Researcher: The target is a STAS domain-containing protein from an unclassified Amycolatopsis: MARSFKNIDTSGRSSLAVETRHPRPGQALVMVGGEVDLATAPRLADEVNALCRTPHHSVVVDLSGVNFLSVRGIAVLLSLQRHCREASTELSLIFSPAVRRILERLDSSEFFATSELLRPAPMRTGPSCRA

The starting antibody Fv, numbered sequentially along each chain, is: VH: QVQLQESGAELVRPGASVKLSCKASGYTITDYTINWVKQRPGQGLEWIGNINPKDGDTNYNQKFKDKATLTVDKSSNTAYIQLSSPTSEDSAVYYCTRGLVFNIYWGQGTTLTVSA VL: DIQLTQSPALMSASPGEKVTMTCSASSSADVIYWYQQKPRSSPKPWIYLTDNLASGVPARFSGSGSGTSYSLTISSMEAEDAATYYCQQFGPYPITFGGGTKLELK

The two are predicted to dock like this:
């Protein structure tokens, strides 16, 4: 997948867009676009940490608009996965083709296999058991 | 279980090229990146470089780019480091390691001694 | 290249004492890994991605930090914790290691 999503800032700086919606009580949808790199990963971490301060039944992180993910970005996703497991929150991750390739090149794909959705899914109305 | 079995200790004379091996077991070597790390006696660790076994893509520490050549033999599940023109400064323990982010494993190390 | 400086180079602790050692980066690192090495043994993965314990690592260990400043903490020293600890960064290449902190039992 080429970088087909519009960057917010093309002046030679990395750009990141993060939007969090709450379609229903207890549900969060985090939409991420652009590059999660050394300069921008702290912003993603701040959004994730803020999200984790309130209880949720389910969280969807939609990375389909992300064209680069640094190791710090992977660490943020792992921290979120750990938090969700401890809080009994259902986590769903949607990867772009670029992110999927990065995870493969970093020997990391299997760590997220239980949370990965292969296609976007609508937000659910409550917790569910994943099979 | 995952293991990285490195070749036995080597004693070489200066200038005699040497090739050290790292045989992977418990997994298919193409599934993970292989790194090589040098440790001189009583000193810290230096990353030499790595190789992606799927396509042979390599990254080298600039200090070692003219010293070390990294290869993989997929059929024997074995990674190699070849050291050119060894000197006494190349005397060290050489480790192979597997992984970059997750599931990192270390071999037991191979001691190389370059006799003066 | 990102240079990692570990402090202190040598330290001692009695059983039960809290231990903190640091790893400072010359410029912002992406993440930090920690390894434990005992004499005549290979380094063992100890902490990965800054704050995640490797399999089998006791819960008394923790990692923290961001940017240029990272630390490894042992909440209560035990005799088996005496070792040399190395930090490592990855991102960007080249991968680099700190010079190590040798922790001795007092």
């Amino acid at each position: 997948m080429a970088r087909s999503f519009k960057n917010i800032d093309t002046s030679g700086r990395s750009s990141l867009a993060v939007e969090t919606r709450h379609p229903r009580p207890g549900q969060a949808l985090v939409m991420v676009g652009g590059e999660v790199d050394l300069a921008t990963a702290p912003r993603l971490a701040d959004e994730v940490n803020a999200l984790c301060r309130t209880p949720h039944h389910s969280v969807v992180v939609d990375l389909s608009g992300v064209n680069f993910l640094s190791v710090r970005g992977i660490a943020v996703l792992l921290s979120l996965q750990r938090h969700c497991r401890e809080a009994s929150t259902e986590l769903s991750l949607i990867f772009s083709p670029a992110v999927r390739r990065i995870l493969e090149r970093l020997d990391s794909s299997e760590f997220f296999a239980t949370s990965e959705l292969l296609r976007p899914a609508p937000m659910r109305t409550g917790p569910s058991c994943r099979a | 279980q995952v293991q990285l079995q490195e070749s036995g200790a080597e004693l070489v004379r200066p200038g005699a090229s040497v090739k050290l091996s790292c045989k992977a077991s418990g997994y298919t070597i193409t599934d993970y990146t292989i790194n090589w790390v040098k440790q001189r006696p009583g000193q810290g660790l230096e990353w030499i470089g790595n190789i992606n076994p799927k396509d042979g893509d390599t990254n080298y520490n600039q200090k070692f780019k003219d010293k070390a050549t990294l290869t993989v033999d997929k059929s024997s599940n074995t990674a190699y480091i070849q050291l050119s023109s060894p000197t006494s400064e190349d005397s060290a323990v050489y480790y192979c390691t597997r992984g970059l982010v997750f599931n990192i494993y270390w071999g037991q190390g191979t001691t190389l001694t370059v006799s003066a | 290249d990102i240079q990692l400086t570990q402090s202190p180079a040598l330290m001692s602790a009695s059983p039960g004492e809290k231990v903190t050692m640091t790893c400072s980066a010359s410029s912002s690192a992406d993440v930090i890994y920690w390894y434990q090495q005992k004499p005549r043994s290979s380094p063992k993965p100890w902490i990965y991605l800054t704050d995640n314990l490797a399999s089998g690592v006791p819960a008394r260990f923790s990692g923290s930090g961001s940017g240029t400043s990272y630390s490894l903490t042992i909440s209560s020293m035990e005799a088996e914790d005496a070792a040399t600890y190395y930090c490592q960064q990855f991102g960007p290449y080249p991968i680099t290691f700190g010079g190590g902190t040798k922790l001795e039992l007092k």

Where does it sit?

Modeller: Across the target's helical residues Val71, Ile74, Ala75, Leu78, Leu106 and Phe111, a hydrophobic patch bordered by Arg72, Arg82, Arg105 and the loop residue Asp107. All structures and outcomes here are computed, with nothing measured experimentally. Binder residues are marked VH or VL; other residues are the target's.

Researcher: What happens with VL Tyr33Leu + Phe90Val, in CDR-L1 and CDR-L3?

Modeller: This candidate badly underperforms the start in silico and has no reliable pose. Originally VL Tyr33 grazes Val71, while VL Phe90 lies against Val71 and Leu106. Shrinking both may leave that surface poorly covered, but their effects cannot be separated.

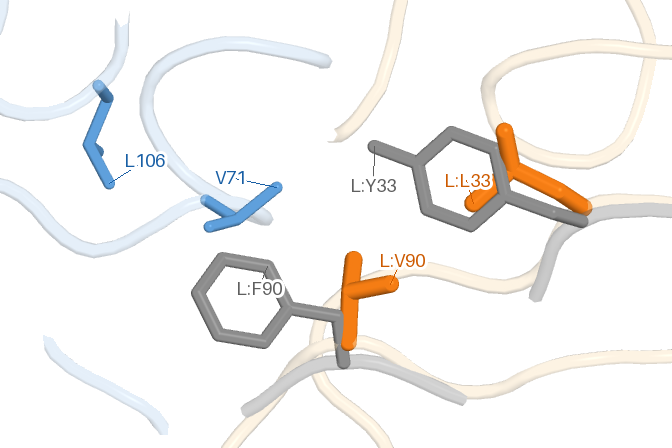
VL Tyr33Leu + Phe90Val laid onto the starting pose near Val71 and Leu106, with old side chains gray, new ones orange and target residues blue. Throughout, dashed lines are the polar contacts of just the one model drawn; the text goes by what most predictions agree on, which may be fewer bonds.

Researcher: And VH Thr33Arg + Phe102Trp, in CDR-H1 and CDR-H3?

Modeller: It is a poorer predicted binder. VH Phe102 nestles among Ile74, Leu78, Ser108, Phe111 and Phe112; tryptophan keeps only Leu78 and Phe111. Arginine retains the backbone hydrogen bond to Asp107 but loses threonine's side-chain bond. The pose shifts, breaking the salt bridges from VH Asp55 and Asp57 to Arg105. Either larger residue could be responsible.

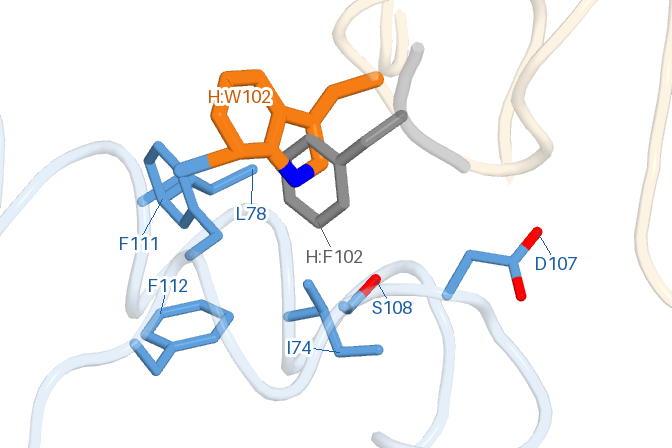
VH Phe102Trp with Ile74, Leu78, Phe111 and Phe112.

Researcher: What about VL Asp30Leu, in CDR-L1?

Modeller: Predicted binding is far poorer, with no dependable placement. The aspartate touches Leu38, hydrogen-bonds to the backbone of Val71 and Arg72, and forms a salt bridge with Arg72. Leucine is similar in size, but its side chain cannot supply those polar interactions, which probably explains the loss.

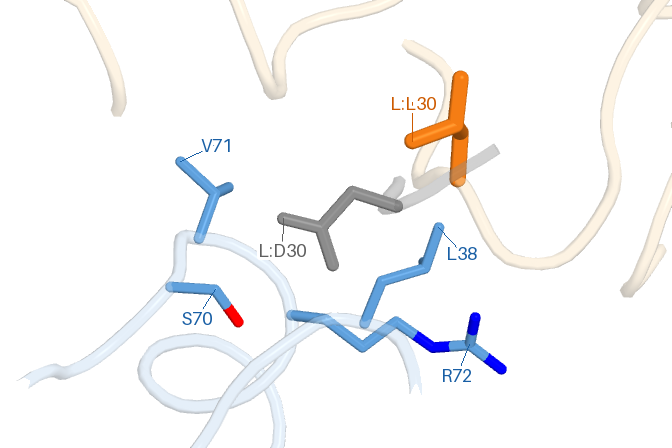
VL Asp30Leu beside Leu38, Ser70, Val71 and Arg72.

Researcher: How does VH Leu100Lys fare, in CDR-H3?

Modeller: It underperforms severely in silico. Leucine rests against Leu106, whereas the lysine candidate has no trustworthy pose. A flexible, charged side chain seems a poor replacement for that branched hydrophobic contact.

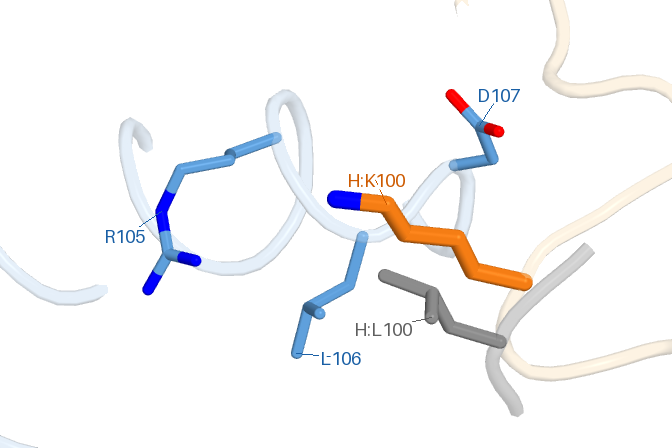
VH Leu100Lys near Arg105, Leu106 and Asp107.

Researcher: What does VH Asp31Ser do, in CDR-H1?

Modeller: It gives a better predicted binder and becomes the working design. Both residues only brush Asp107, so the contacts don't explain the gain. Removing a negative charge near the target's aspartate might relieve repulsion.

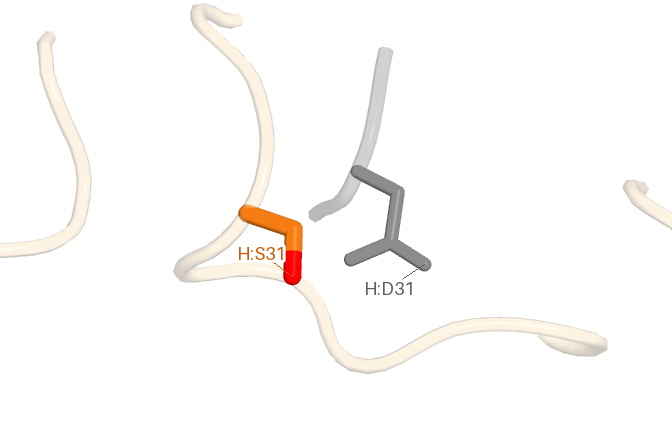
VH Asp31Ser, with no target residue close enough to be drawn.

Researcher: From there, what about VL Asp30Tyr?

Modeller: It underperforms the working design by a wide margin in silico. Tyrosine lies against Leu38 and Ser70, giving up aspartate's hydrogen bonds with Val71 and Arg72. As with leucine, the likely problem is losing a compact acceptor for the target's backbone.

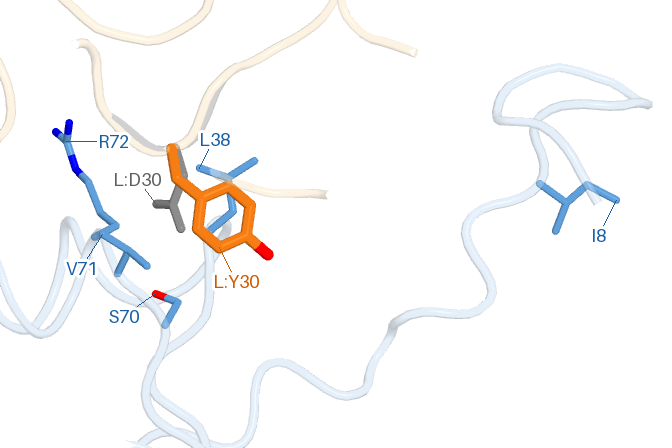
VL Asp30Tyr among Ile8, Leu38, Ser70, Val71 and Arg72.

Researcher: And the neighbouring edit, VL Val31Ile?

Modeller: That makes a much poorer predicted binder. Isoleucine touches Val71 just as valine does, but VL Asp30 loses its packing against Arg72. The extra carbon may crowd the loop and disturb its neighbour.

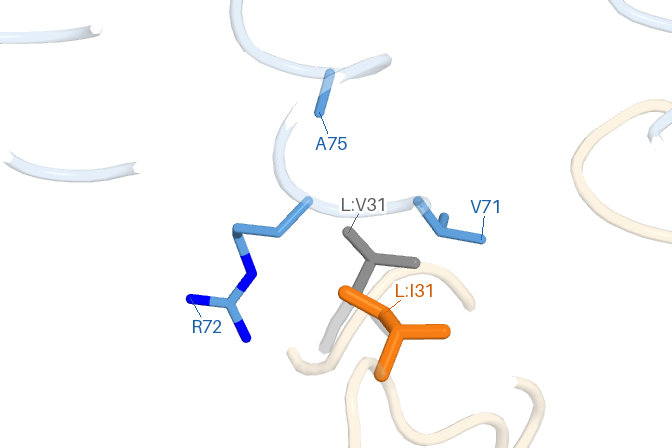
VL Val31Ile with Val71, Arg72 and Ala75.

Researcher: What about VL Val31Ala?

Modeller: It performs about the same in silico, so valine stays. Alanine still reaches Val71, and hydrogen bonds appear from VL Asp30 to Ser70 and from VL Tyr70 to Arg72. This position apparently tolerates shrinking more readily than growing.

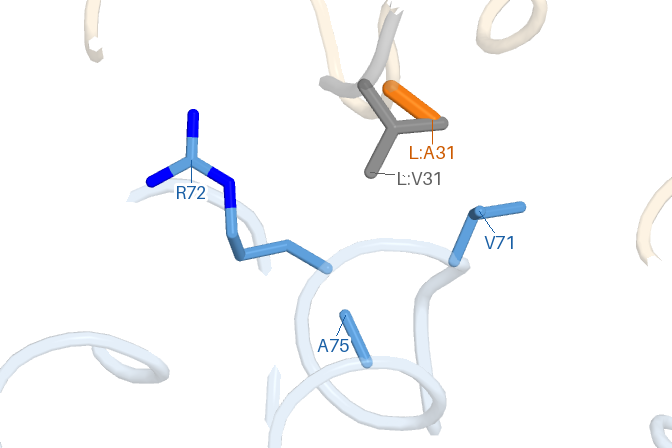
VL Val31Ala with Val71, Arg72 and Ala75.

Researcher: How does VH Phe102Tyr + VL Asp30Thr compare?

Modeller: It is a far poorer predicted binder. Tyrosine retains only Leu78 from phenylalanine's pocket, perhaps because its hydroxyl suits those mostly nonpolar surroundings badly. Threonine touches Leu38 and Arg72 without aspartate's hydrogen bonds. Both sites lose interactions, so neither edit can take the blame alone.

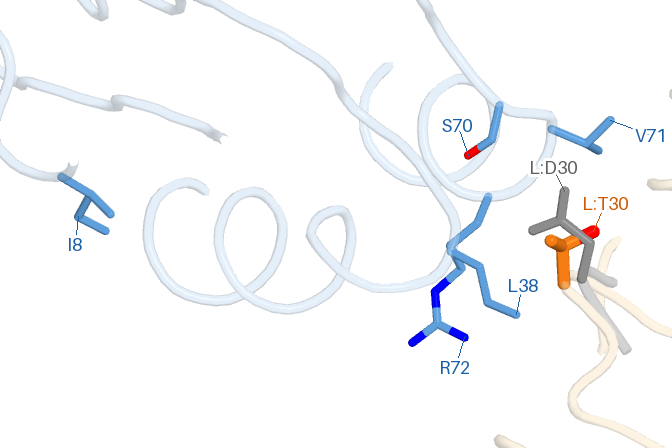
VL Asp30Thr near Leu38, Ser70, Val71 and Arg72.

Researcher: And VH Asn59Asp + Val101Ile, in CDR-H2 and CDR-H3?

Modeller: The pair underperforms in silico. VH position 59 has no lasting target contact with either residue. VH Val101 lightly touches Val71, Ile74, Leu106 and Ser108, while isoleucine settles against Val71. These contacts leave the decline unexplained; either the added charge or the added bulk could matter.

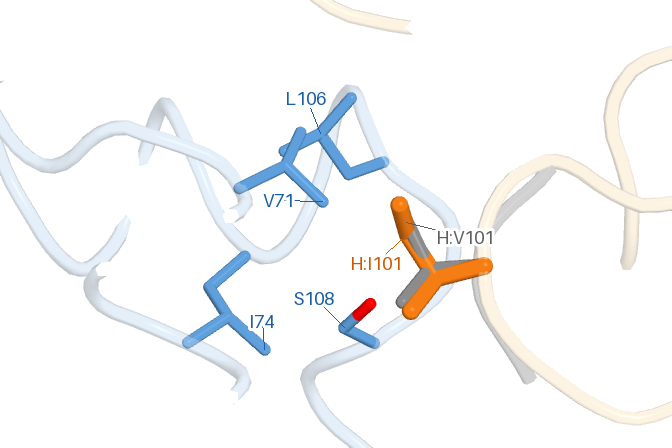
VH Val101Ile among Val71, Ile74, Leu106 and Ser108.

Researcher: What happens with VH Leu100Gly?

Modeller: Predicted binding is much poorer, and no convincing pose emerges. Glycine removes the side chain that meets Leu106 and may loosen CDR-H3. Together with the lysine result, this suggests a need for hydrophobic bulk here.

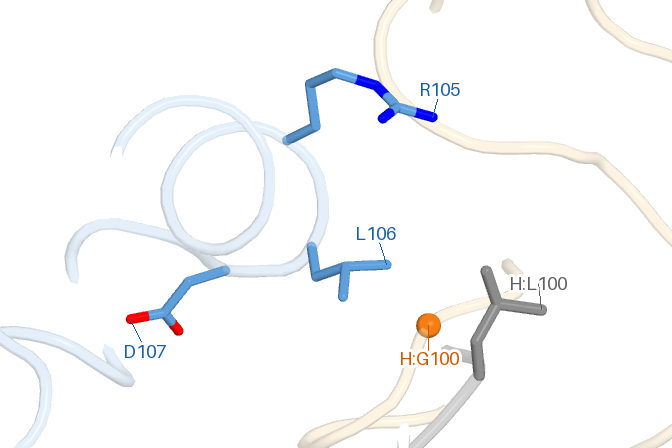
VH Leu100Gly near Arg105, Leu106 and Asp107.

Researcher: What about VL Phe90Leu + Pro92Met, both in CDR-L3?

Modeller: This candidate outperforms the working design in silico and replaces it. Leucine keeps phenylalanine's Val71 contact and trades Leu106 for Phe5, in a target loop. Methionine skims Phe5 and Leu38, where proline makes no persistent contact. Extending hydrophobic coverage toward Phe5 may help, although neither edit is tested alone.

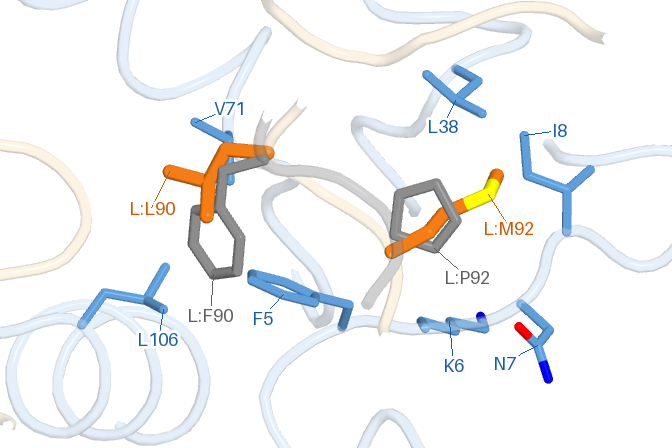
VL Phe90Leu + Pro92Met with Phe5, Leu38, Val71 and Leu106.

Researcher: How does VH Thr33Ser + Val101Thr fare?

Modeller: It underperforms heavily in silico. Serine preserves the hydrogen bonds to Asp107. At VH position 101, valine's packing against Leu106 gives way to hydrogen bonds with the Leu106 backbone and Ser108, and the VH Leu100 backbone gains one to Asp107. However, VH Phe102 loses Ile74 and Ser108, and VH Asn103 loses Phe111. The new polar bonds may draw CDR-H3 away from a better fit.

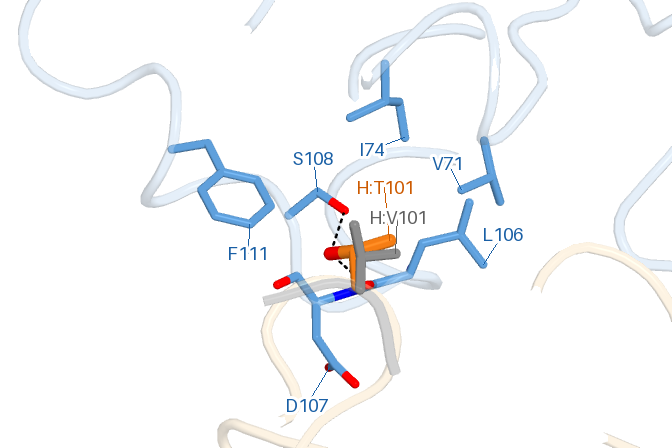
VH Val101Thr among Ile74, Leu106, Asp107, Ser108 and Phe111.

Researcher: And VH Thr33Ser + Asn52Tyr, the latter in CDR-H2?

Modeller: Predicted binding is essentially unchanged, so neither edit is kept. Serine again holds Asp107. Unlike asparagine, which has no stable contact, tyrosine leans against Arg105 and hydrogen-bonds to its backbone, while VH Asn103 loses Phe111. Serine's tolerance here points to VH Val101Thr as the previous candidate's problem, without proving it.

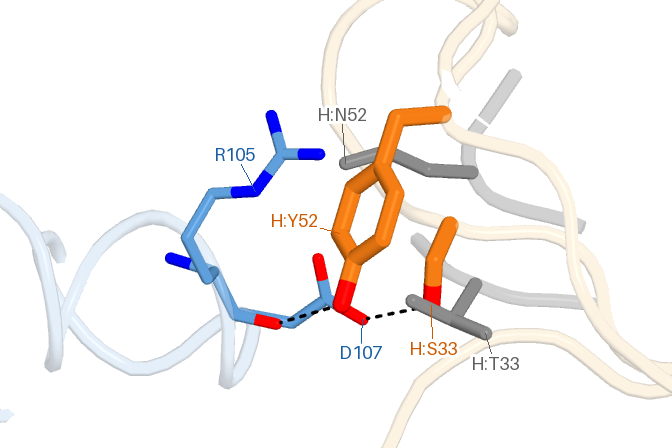
VH Thr33Ser + Asn52Tyr with Arg105 and Asp107.

Researcher: What does VH Asn52Tyr do alone?

Modeller: It is roughly level with the working design in silico and is not carried forward. Tyrosine again meets Arg105. VH Thr33 loses its hydrogen bonds to Asp107, while the backbones of VH Leu100 and Val101 gain bonds to it. Those changes may offset one another.

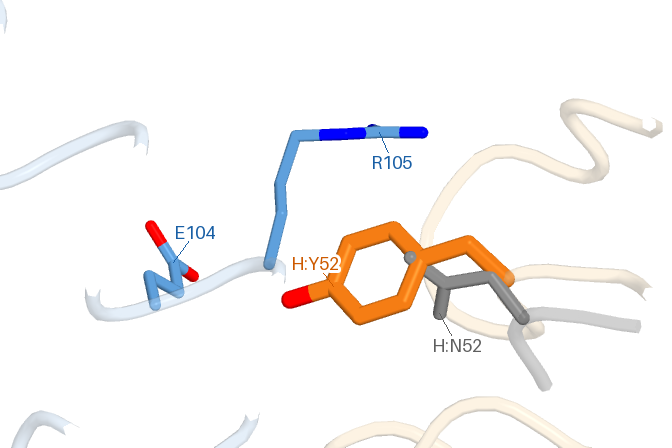
VH Asn52Tyr beside Glu104 and Arg105.

Researcher: Which design comes out best overall?

Modeller: The one carrying VH Asp31Ser + VL Phe90Leu + VL Pro92Met. It is a far better predicted binder than the start, with a confidently modelled interface: VH: QVQLQESGAELVRPGASVKLSCKASGYTITSYTINWVKQRPGQGLEWIGNINPKDGDTNYNQKFKDKATLTVDKSSNTAYIQLSSPTSEDSAVYYCTRGLVFNIYWGQGTTLTVSA VL: DIQLTQSPALMSASPGEKVTMTCSASSSADVIYWYQQKPRSSPKPWIYLTDNLASGVPARFSGSGSGTSYSLTISSMEAEDAATYYCQQLGMYPITFGGGTKLELK

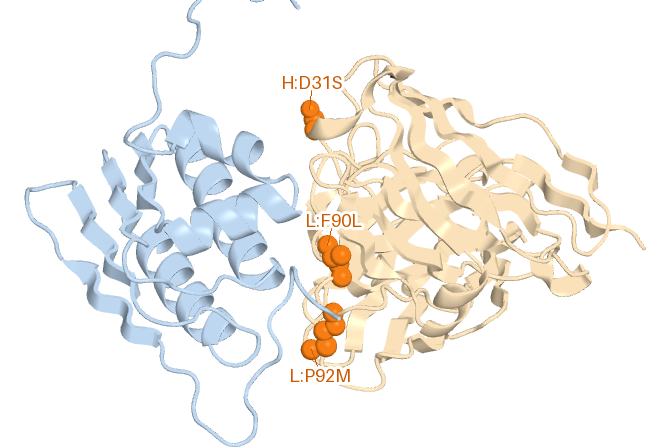
The final complex, with the target pale blue, the binder pale orange and side chains differing from the start as orange spheres.

Researcher: What does this target want from a binder?

Modeller: The predictions favor a closely fitted hydrophobic centre: leucine at VH 100 and valine at VH 101 against Leu106, and phenylalanine at VH 102 against Ile74, Leu78 and Phe111. Beside it, they favor aspartate at VL 30 bonding to the backbone of Val71 and Arg72, a small residue at VL 31, and the leucine and methionine pairing at VL 90 and 92 toward Phe5.

Near Asp107, they favor serine over aspartate at VH 31 and accommodate a small hydroxyl side chain at VH 33. VL Tyr48 and Asn52 hydrogen-bond to Arg82 in the model, though neither is varied.

They argue against replacing VL Asp30, enlarging VL Val31, or putting lysine or glycine at VH 100. Larger or more polar residues at VH 101 and 102 also look unfavorable, though that evidence comes only from paired edits. Extra hydrogen bonds do not guarantee better predicted binding, particularly when the central packing is lost.